Client: The target is the UPF0102 protein SAMN05660691_03368 from Gammaproteobacteria.

Target sequence: MNKLGQLYEQLALAYLQRQGLQLVQQNYQCKAGEIDLVMRDSTTLVFVEVKYRASSAFGGAIAAVTAAKQQKLLRASRWYLQQHKLSDTACRLDVLAIEGQPPYQYQWIKNAITQ

Starting minibinder: MSEEERERKERALEKFVRAAERFARAKERERRGEPGGREDARIAQEELEAAVEEALDAKVSMSSFLEALKRAGLGSSEDVLIAIERVLERRARQ

A model of the two together, with the target as the first chain:
Amino acid sequence: MNKLGQLYEQLALAYLQRQGLQLVQQNYQCKAGEIDLVMRDSTTLVFVEVKYRASSAFGGAIAAVTAAKQQKLLRASRWYLQQHKLSDTACRLDVLAIEGQPPYQYQWIKNAITQ
Amino acid sequence: MSEEERERKERALEKFVRAAERFARAKERERRGEPGGREDARIAQEELEAAVEEALDAKVSMSSFLEALKRAGLGSSEDVLIAIERVLERRARQ
């Protein structure tokens, strides 16, 4: 991951923490893929994909995550739950898009990726 | 990595952290509306950006920047993170 990518992930983390989420893990990697941020929203485990876009793109934040990437995220999240024995925990997959120039606009789409 | 390169990186990171702390404090004063706060924040931003440039010239990694900020209690400072981004964007245009 390049320097700008690491920076955007840190900006996303700061934003989500201000929204009340608690960090569990950054940059989880497993055989099935990787997850940018693992967060907790009260009792719900939240897997977050972070995207940066220089300007408003056609199709919004969800369109910035390809179908192939969505499937990898779903598989990686299942791997995470199994590895940590959290299969009974409520969870969701969110997308957080960081858009434009400072001050950045954050588009947070809860439950953006579903099975 | 040579001892000289390691020492250069360490010095650059120390300068960066001090500048980041000053900038974060200046931004807080600006938000409180203190007289001269906007100008103080602008000066502190320029100093921070210069420290970032020096650190990048010394080949300091982004992971090192972020770790140093976390140790200083500044890992969630959007102001500092944006200042780093400004430098990276400027260098990319060169």
């Amino acid at each position: 991951m390049n320097k700008l990518g690491q920076l955007y992930e840190q900006l996303a983390l700061a934003y989500l923490q201000r929204q009340g989420l608690q960090l569990v893990q950054q940059n989880y990697q497993c055989k099935a893929g990787e997850i940018d941020l693992v967060m907790r929203d009260s009792t719900t485990l939240v897997f977050v994909e972070v995207k940066y876009r220089a300007s408003s793109a056609f199709g919004g934040a969800i369109a910035a995550v390809t179908a192939a990437k969505q499937q990898k995220l779903l598989r990686a999240s299942r791997w995470y739950l199994q590895q940590h024995k959290l299969s009974d925990t409520a969870c969701r997959l969110d997308v957080l898009a960081i858009e434009g120039q400072p001050p950045y606009q954050y588009q947070w789409i809860k439950n953006a990726i579903t099975q | 990595m040579s001892e000289e390169e390691r020492e250069r990186k360490e010095r650059a990171l120390e300068k960066f952290v001090r500048a980041a702390e000053r900038f974060a404090r200046a931004k807080e004063r600006e938000r409180r509306g203190e007289p001269g706060g906007r100008e103080d924040a602008r000066i502190a931003q320029e100093e921070l950006e210069a420290a970032v440039e020096e650190a990048l010239d010394a080949k300091v990694s982004m992971s090192s920047f972020l770790e140093a900020l976390k140790r200083a209690g500044l890992g969630s400072s959007e102001d500092v993170l944006i200042a780093i981004e400004r430098v990276l964007e400027r260098r990319a245009r060169q």

Consultant: Every structure and binding outcome here is predicted by computation, not measured.

Client: True or false: R31E+E78I strengthens binding to the target.

Consultant: False; predicted binding gets much weaker, with no reliable pose. The binder's Glu78, in helix 4, loses the carboxylate that forms a salt bridge with target Arg18 and a hydrogen bond with target Tyr106. Its Arg31 has no steady target contact, but either mutation could be responsible.

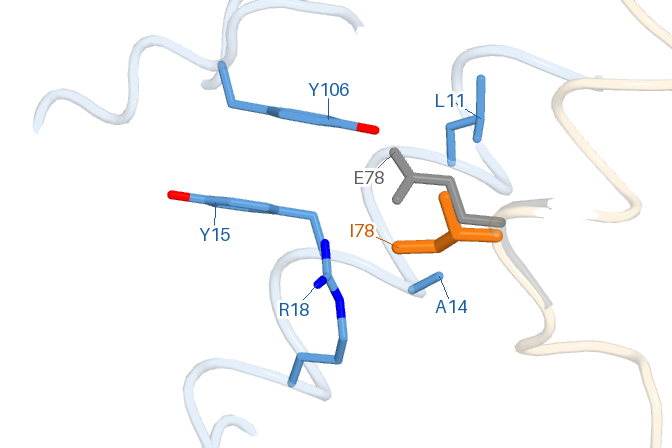
E78I beside target Ala14, Tyr15, Arg18 and Tyr106, with the old side chain gray, the new one orange and target residues blue. Here and below, any dashes link polar atoms that lie close in one sampled model; the description keeps to bonds found in a majority of the models.

Client: State whether E78A+I84L+L88I is favourable or unfavourable for binding.

Consultant: Strongly unfavourable in the prediction, which finds no dependable pose. Besides removing Glu78's charge, it reshapes two helix 4 contacts: Ile84 against target Leu7, and Leu88 against target Lys3 and Leu4.

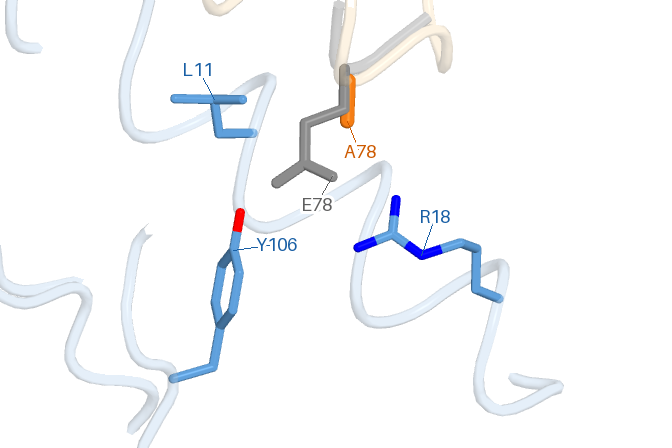
E78A with target Leu11, Arg18 and Tyr106.

Client: Tell me whether L66E+I82K improves affinity.

Consultant: No, predicted affinity drops sharply and the pose becomes uncertain. The parent's Leu66, in helix 3, rests against target Gln6 and Gln10, and its Ile82 against target Pro102 and Tyr104. Charges may fit poorly at one or both sites.

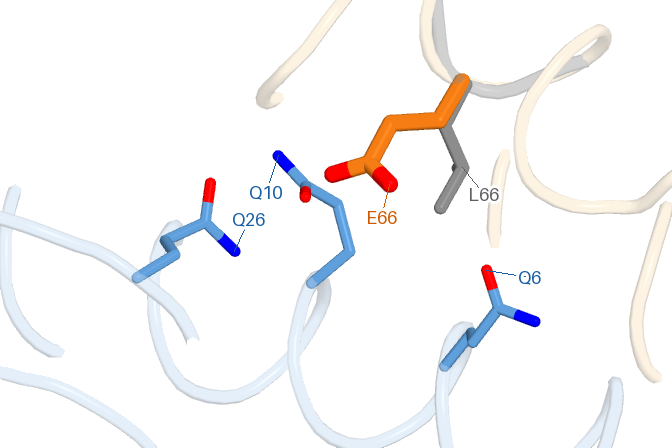
L66E, laid onto the parent's pose, with target Gln6, Gln10 and Gln26.

Client: Is the L66P+E78L variant predicted to bind more strongly?

Consultant: No, it appears to bind far more weakly, without a credible pose. Proline could distort helix 3 where Leu66 meets the target, and leucine cannot make Glu78's polar bonds.

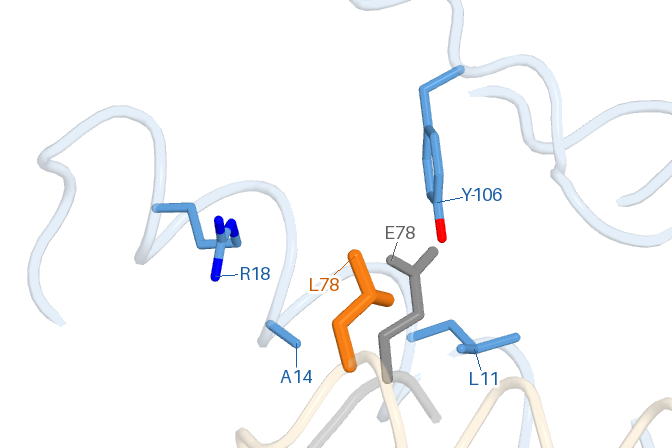
E78L with target Leu11, Ala14, Arg18 and Tyr106.

Client: True or false: S63I+K70E strengthens binding.

Consultant: False; modelled binding weakens greatly, leaving the placement unresolved. In helix 3, isoleucine removes the Ser63 hydroxyl that bonds to target Gln6, while glutamate reverses the charge of Lys70, which only grazes target Gln26.

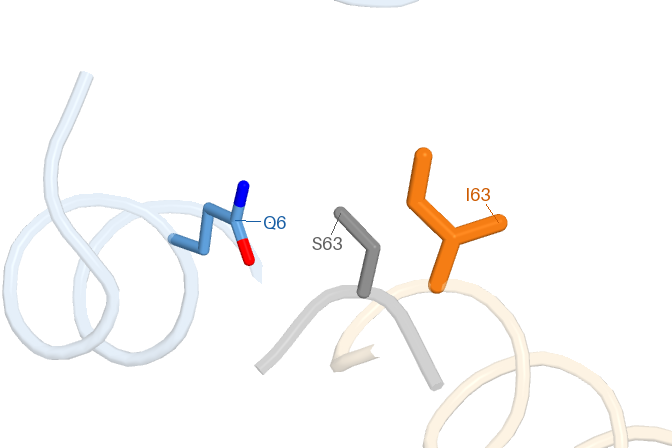
S63I with target Gln6.

Client: Is E78L+I82K favourable or unfavourable?

Consultant: Very unfavourable, by prediction, again with no reliable pose. Glu78's polar bonds go, and lysine replaces Ile82 beside the target's Pro102 loop. Neither mutation has appeared alone, so their effects cannot be separated.

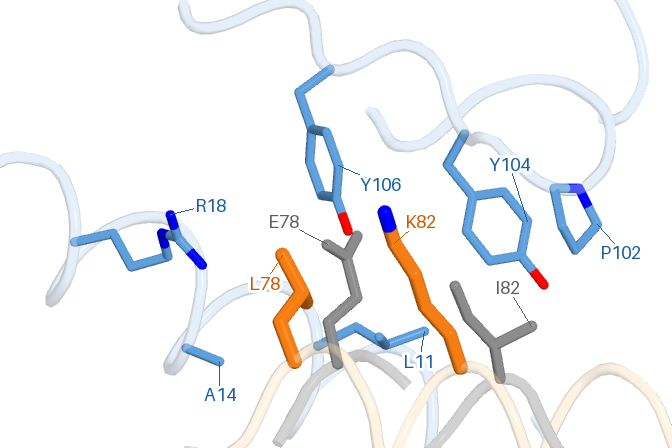
E78L+I82K with target Arg18, Pro102, Tyr104 and Tyr106.

Client: Tell me whether L56V+L66A improves affinity.

Consultant: No, computed affinity falls steeply, and no convincing pose emerges. Leu56, in helix 2, only brushes target Lys3, whereas Leu66 covers target Gln6 and Gln10. Shortening both plausibly sacrifices packing.

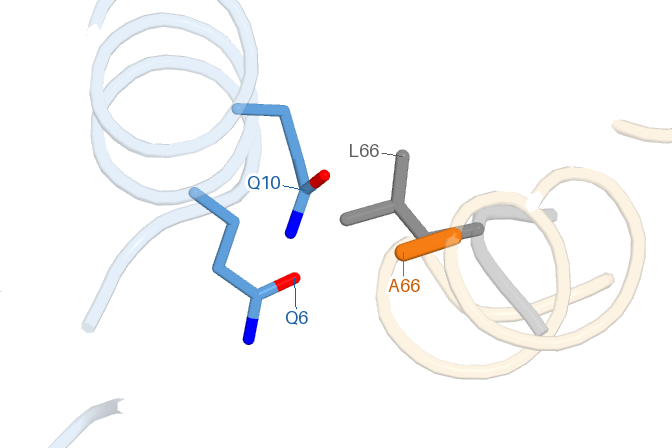
L66A with target Gln6 and Gln10.

Client: Is the V60A+M62E variant predicted to bind more strongly?

Consultant: No, it appears much weaker, with an unsettled pose. The binder's loop residue Val60 hardly reaches target Lys3, but Met62, in helix 3, lies against target Lys3 and Gln6. Glutamate may replace that nonpolar surface poorly, despite the nearby lysine.

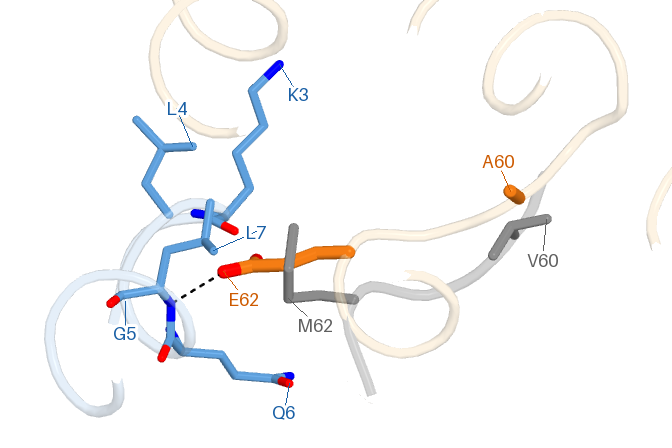
V60A+M62E with target Lys3, Leu4, Gln6 and Leu7.

Client: True or false: L66A+E78N strengthens binding.

Consultant: False; binding is expected to be far weaker, and no pose is trustworthy. Alanine strips away most of Leu66's packing surface, and asparagine, though polar, cannot form Glu78's salt bridge with target Arg18.

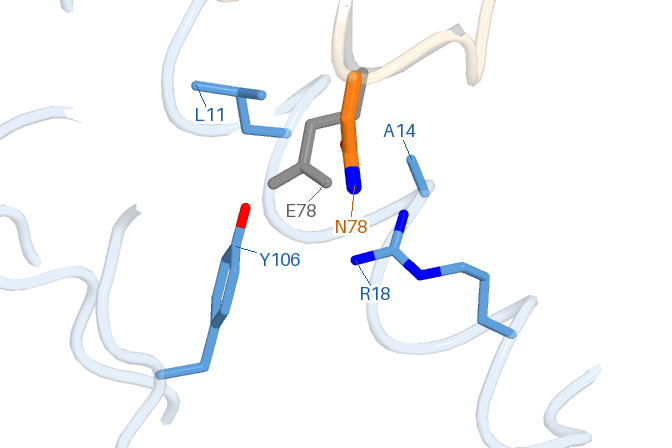
E78N, laid onto the parent's pose, with target Leu11, Arg18 and Tyr106.

Client: State whether A83V+E85G is favourable or unfavourable.

Consultant: Strongly favourable in the prediction, so this becomes the parent. Both sit in helix 4, where position 83 has no steady target contact before or after. Glu85 lies against target Leu7 and hydrogen-bonds to target Tyr104; glycine only skims them. The binder's Glu89 now hydrogen-bonds to target Tyr8 and Tyr104, although Ser63 loses its bond to target Gln6. Removing the side chain may let the helix settle better, but Val83 could also contribute.

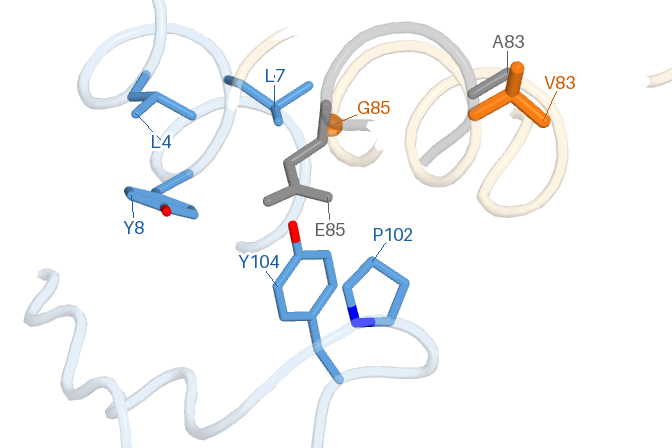
A83V+E85G with target Leu7, Tyr8, Pro102 and Tyr104.

Client: Tell me whether G75V+A92E improves affinity.

Consultant: Yes, predicted affinity improves, and both mutations carry forward. Gly75, in a binder loop, bonds to target Gln10 through its backbone; valine adds side-chain packing there. In helix 4, Ala92 scarcely reaches target Leu4, while the longer glutamate rests against it. Either added contact could explain the gain.

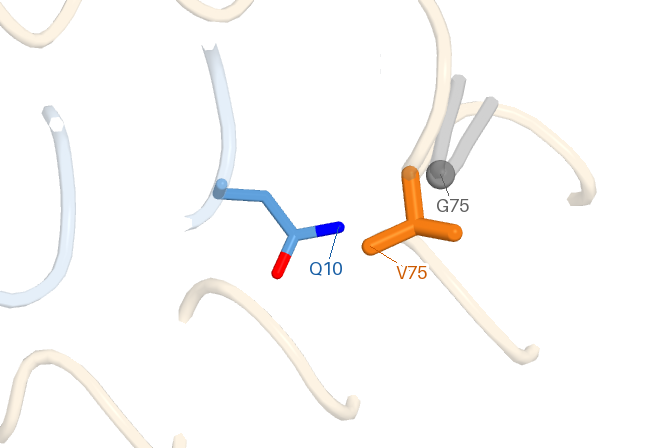
G75V with target Gln10.

Client: Is the S61E+M62I+S76F variant predicted to bind more strongly?

Consultant: No, it appears far weaker. Glu61 loses the serine's faint contact with target Lys3, and Ile62 keeps Met62's contact with that lysine but not with target Gln6. Phe76 trades the loop serine's hydrogen bond to target Gln17 for packing against target Leu13 and Gln17. The binder's Leu56, Ile82 and Leu88 also lose contacts, suggesting a disturbed fit.

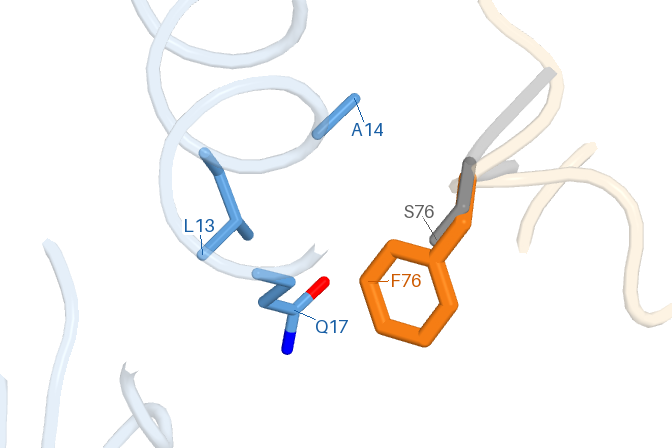
S76F with target Leu13, Ala14 and Gln17.

Client: True or false: G85A+L88K strengthens binding.

Consultant: False; modelled binding gets much weaker. Ala85 presses on target Leu7 and Tyr104, which glycine only skims. Leu88 covers target Lys3, Leu4 and Leu7, but lysine retains only Leu4. Crowding at 85, or a positive charge near target Lys3, could be the cause.

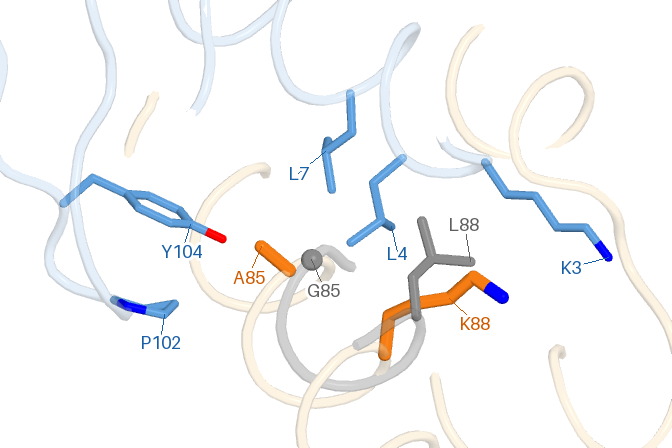
G85A+L88K with target Lys3, Leu4, Leu7 and Tyr104.

Client: Is V60T+G85R+R86K favourable or unfavourable?

Consultant: Markedly unfavourable, by prediction. Thr60 grazes target Lys3, as valine does. Arg85 gains packing with target Leu7, Tyr8 and Tyr104, plus a hydrogen bond to the last, while Lys86 loses Arg86's contact with target Pro102. Again, extra contacts at 85 accompany a worse result, hinting that this spot is best left empty.

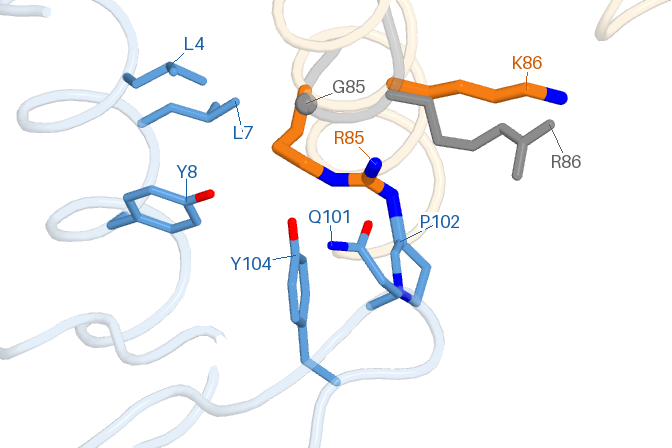
G85R+R86K with target Leu7, Tyr8, Pro102 and Tyr104.

Client: Tell me whether I84F+L88D improves affinity.

Consultant: No, expected affinity drops sharply, with no dependable pose. In the parent, Ile84 and Leu88 both meet target Leu7. Phenylalanine may be too bulky there, and aspartate is short and charged for such a hydrophobic patch.

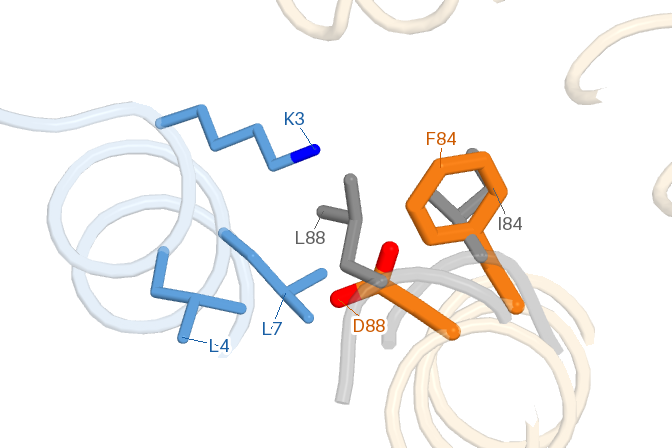
I84F+L88D with target Lys3, Leu4 and Leu7.

Client: Is the S76I+E78S+L88M variant predicted to bind more strongly?

Consultant: No, it appears much weaker. Ile76 loses the serine's hydrogen bond to target Gln17. Ser78 hydrogen-bonds to target Arg18, but lacks glutamate's packing, salt bridge and bond to target Tyr106. Met88 keeps the leucine's contacts with target Lys3 and Leu4 but misses Leu7. These losses may add up.

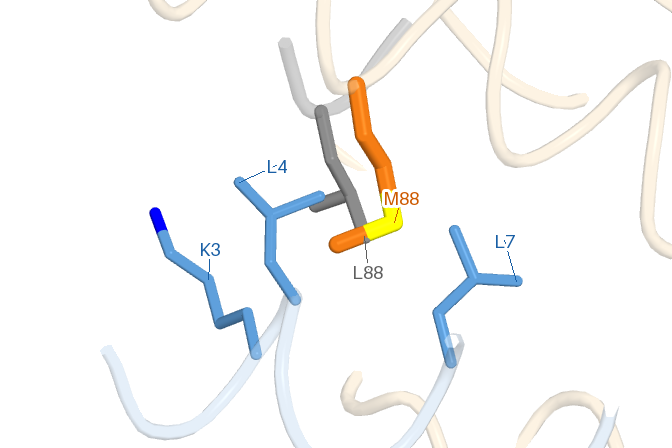
L88M with target Lys3, Leu4 and Leu7.

Client: True or false: E34G+E78I+I82D strengthens binding.

Consultant: True, predicted binding improves, and all three are kept. Position 34, in a loop, has no steady target contact either way. Ile78 exchanges glutamate's polar bonds for packing against target Ala14, Tyr15 and Arg18. Asp82 meets target Pro102 and Pro103 instead of Pro102 and Tyr104, and the binder's Glu89 gains packing with that tyrosine. The salt bridge is therefore dispensable here. E78I also appears in the much weaker R31E+E78I variant, so its partners or the changed parent probably matter.

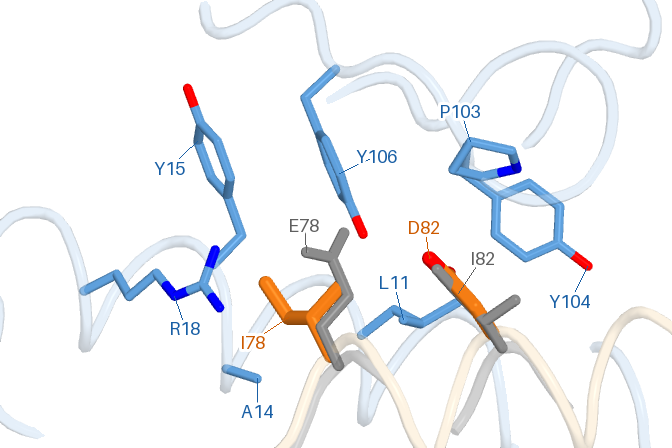
E78I+I82D with target Ala14, Tyr15, Arg18, Pro103 and Tyr104.

Client: Which design is best overall?

Consultant: That last one, carrying E34G+G75V+E78I+I82D+A83V+E85G+A92E. It has a confidently modelled interface and is predicted to bind far better than the starting design.

Final sequence: MSEEERERKERALEKFVRAAERFARAKERERRGGPGGREDARIAQEELEAAVEEALDAKVSMSSFLEALKRAGLVSSIDVLDVIGRVLERRERQ

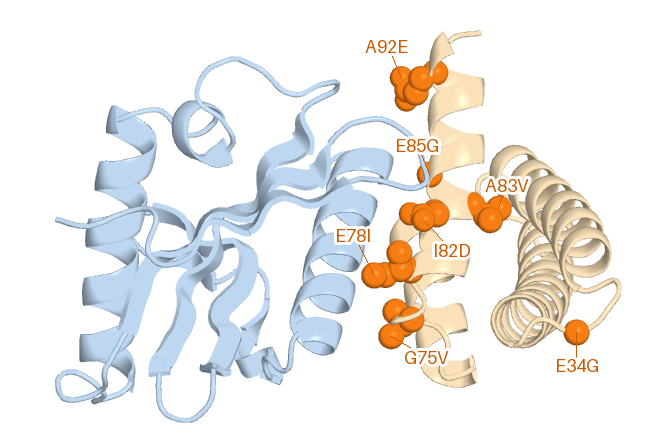
The final complex, with the target pale blue, the binder pale orange and side chains that differ from the start as orange spheres.

Client: What does this target want from a binder?

Consultant: The predictions favor nonpolar side chains along the target's first helix. Binder Leu81, Ile84 and Leu88 cover target Lys3, Leu4, Leu7 and Leu11, while Met62, Leu66 and Val75 lie against target Lys3, Gln6 and Gln10. Small polar residues complement them: in the final design, Ser63 and Ser76 hydrogen-bond to target Gln6 and Gln17.

Position 78 accommodates glutamate pairing with target Arg18 or, in the best design, isoleucine packing beside it. Asp82 and Arg86 meet the target's proline loop, and Glu92 reaches target Leu4. The largest predicted gain comes with glycine at 85, alongside Val83, with Glu89 bonding to target Tyr104.

The predictions argue against refilling position 85, putting charges at 62, 66 or 88, shrinking Leu66, enlarging Ile84, or making either serine hydrophobic. Every variant combines mutations, so these preferences remain inferences.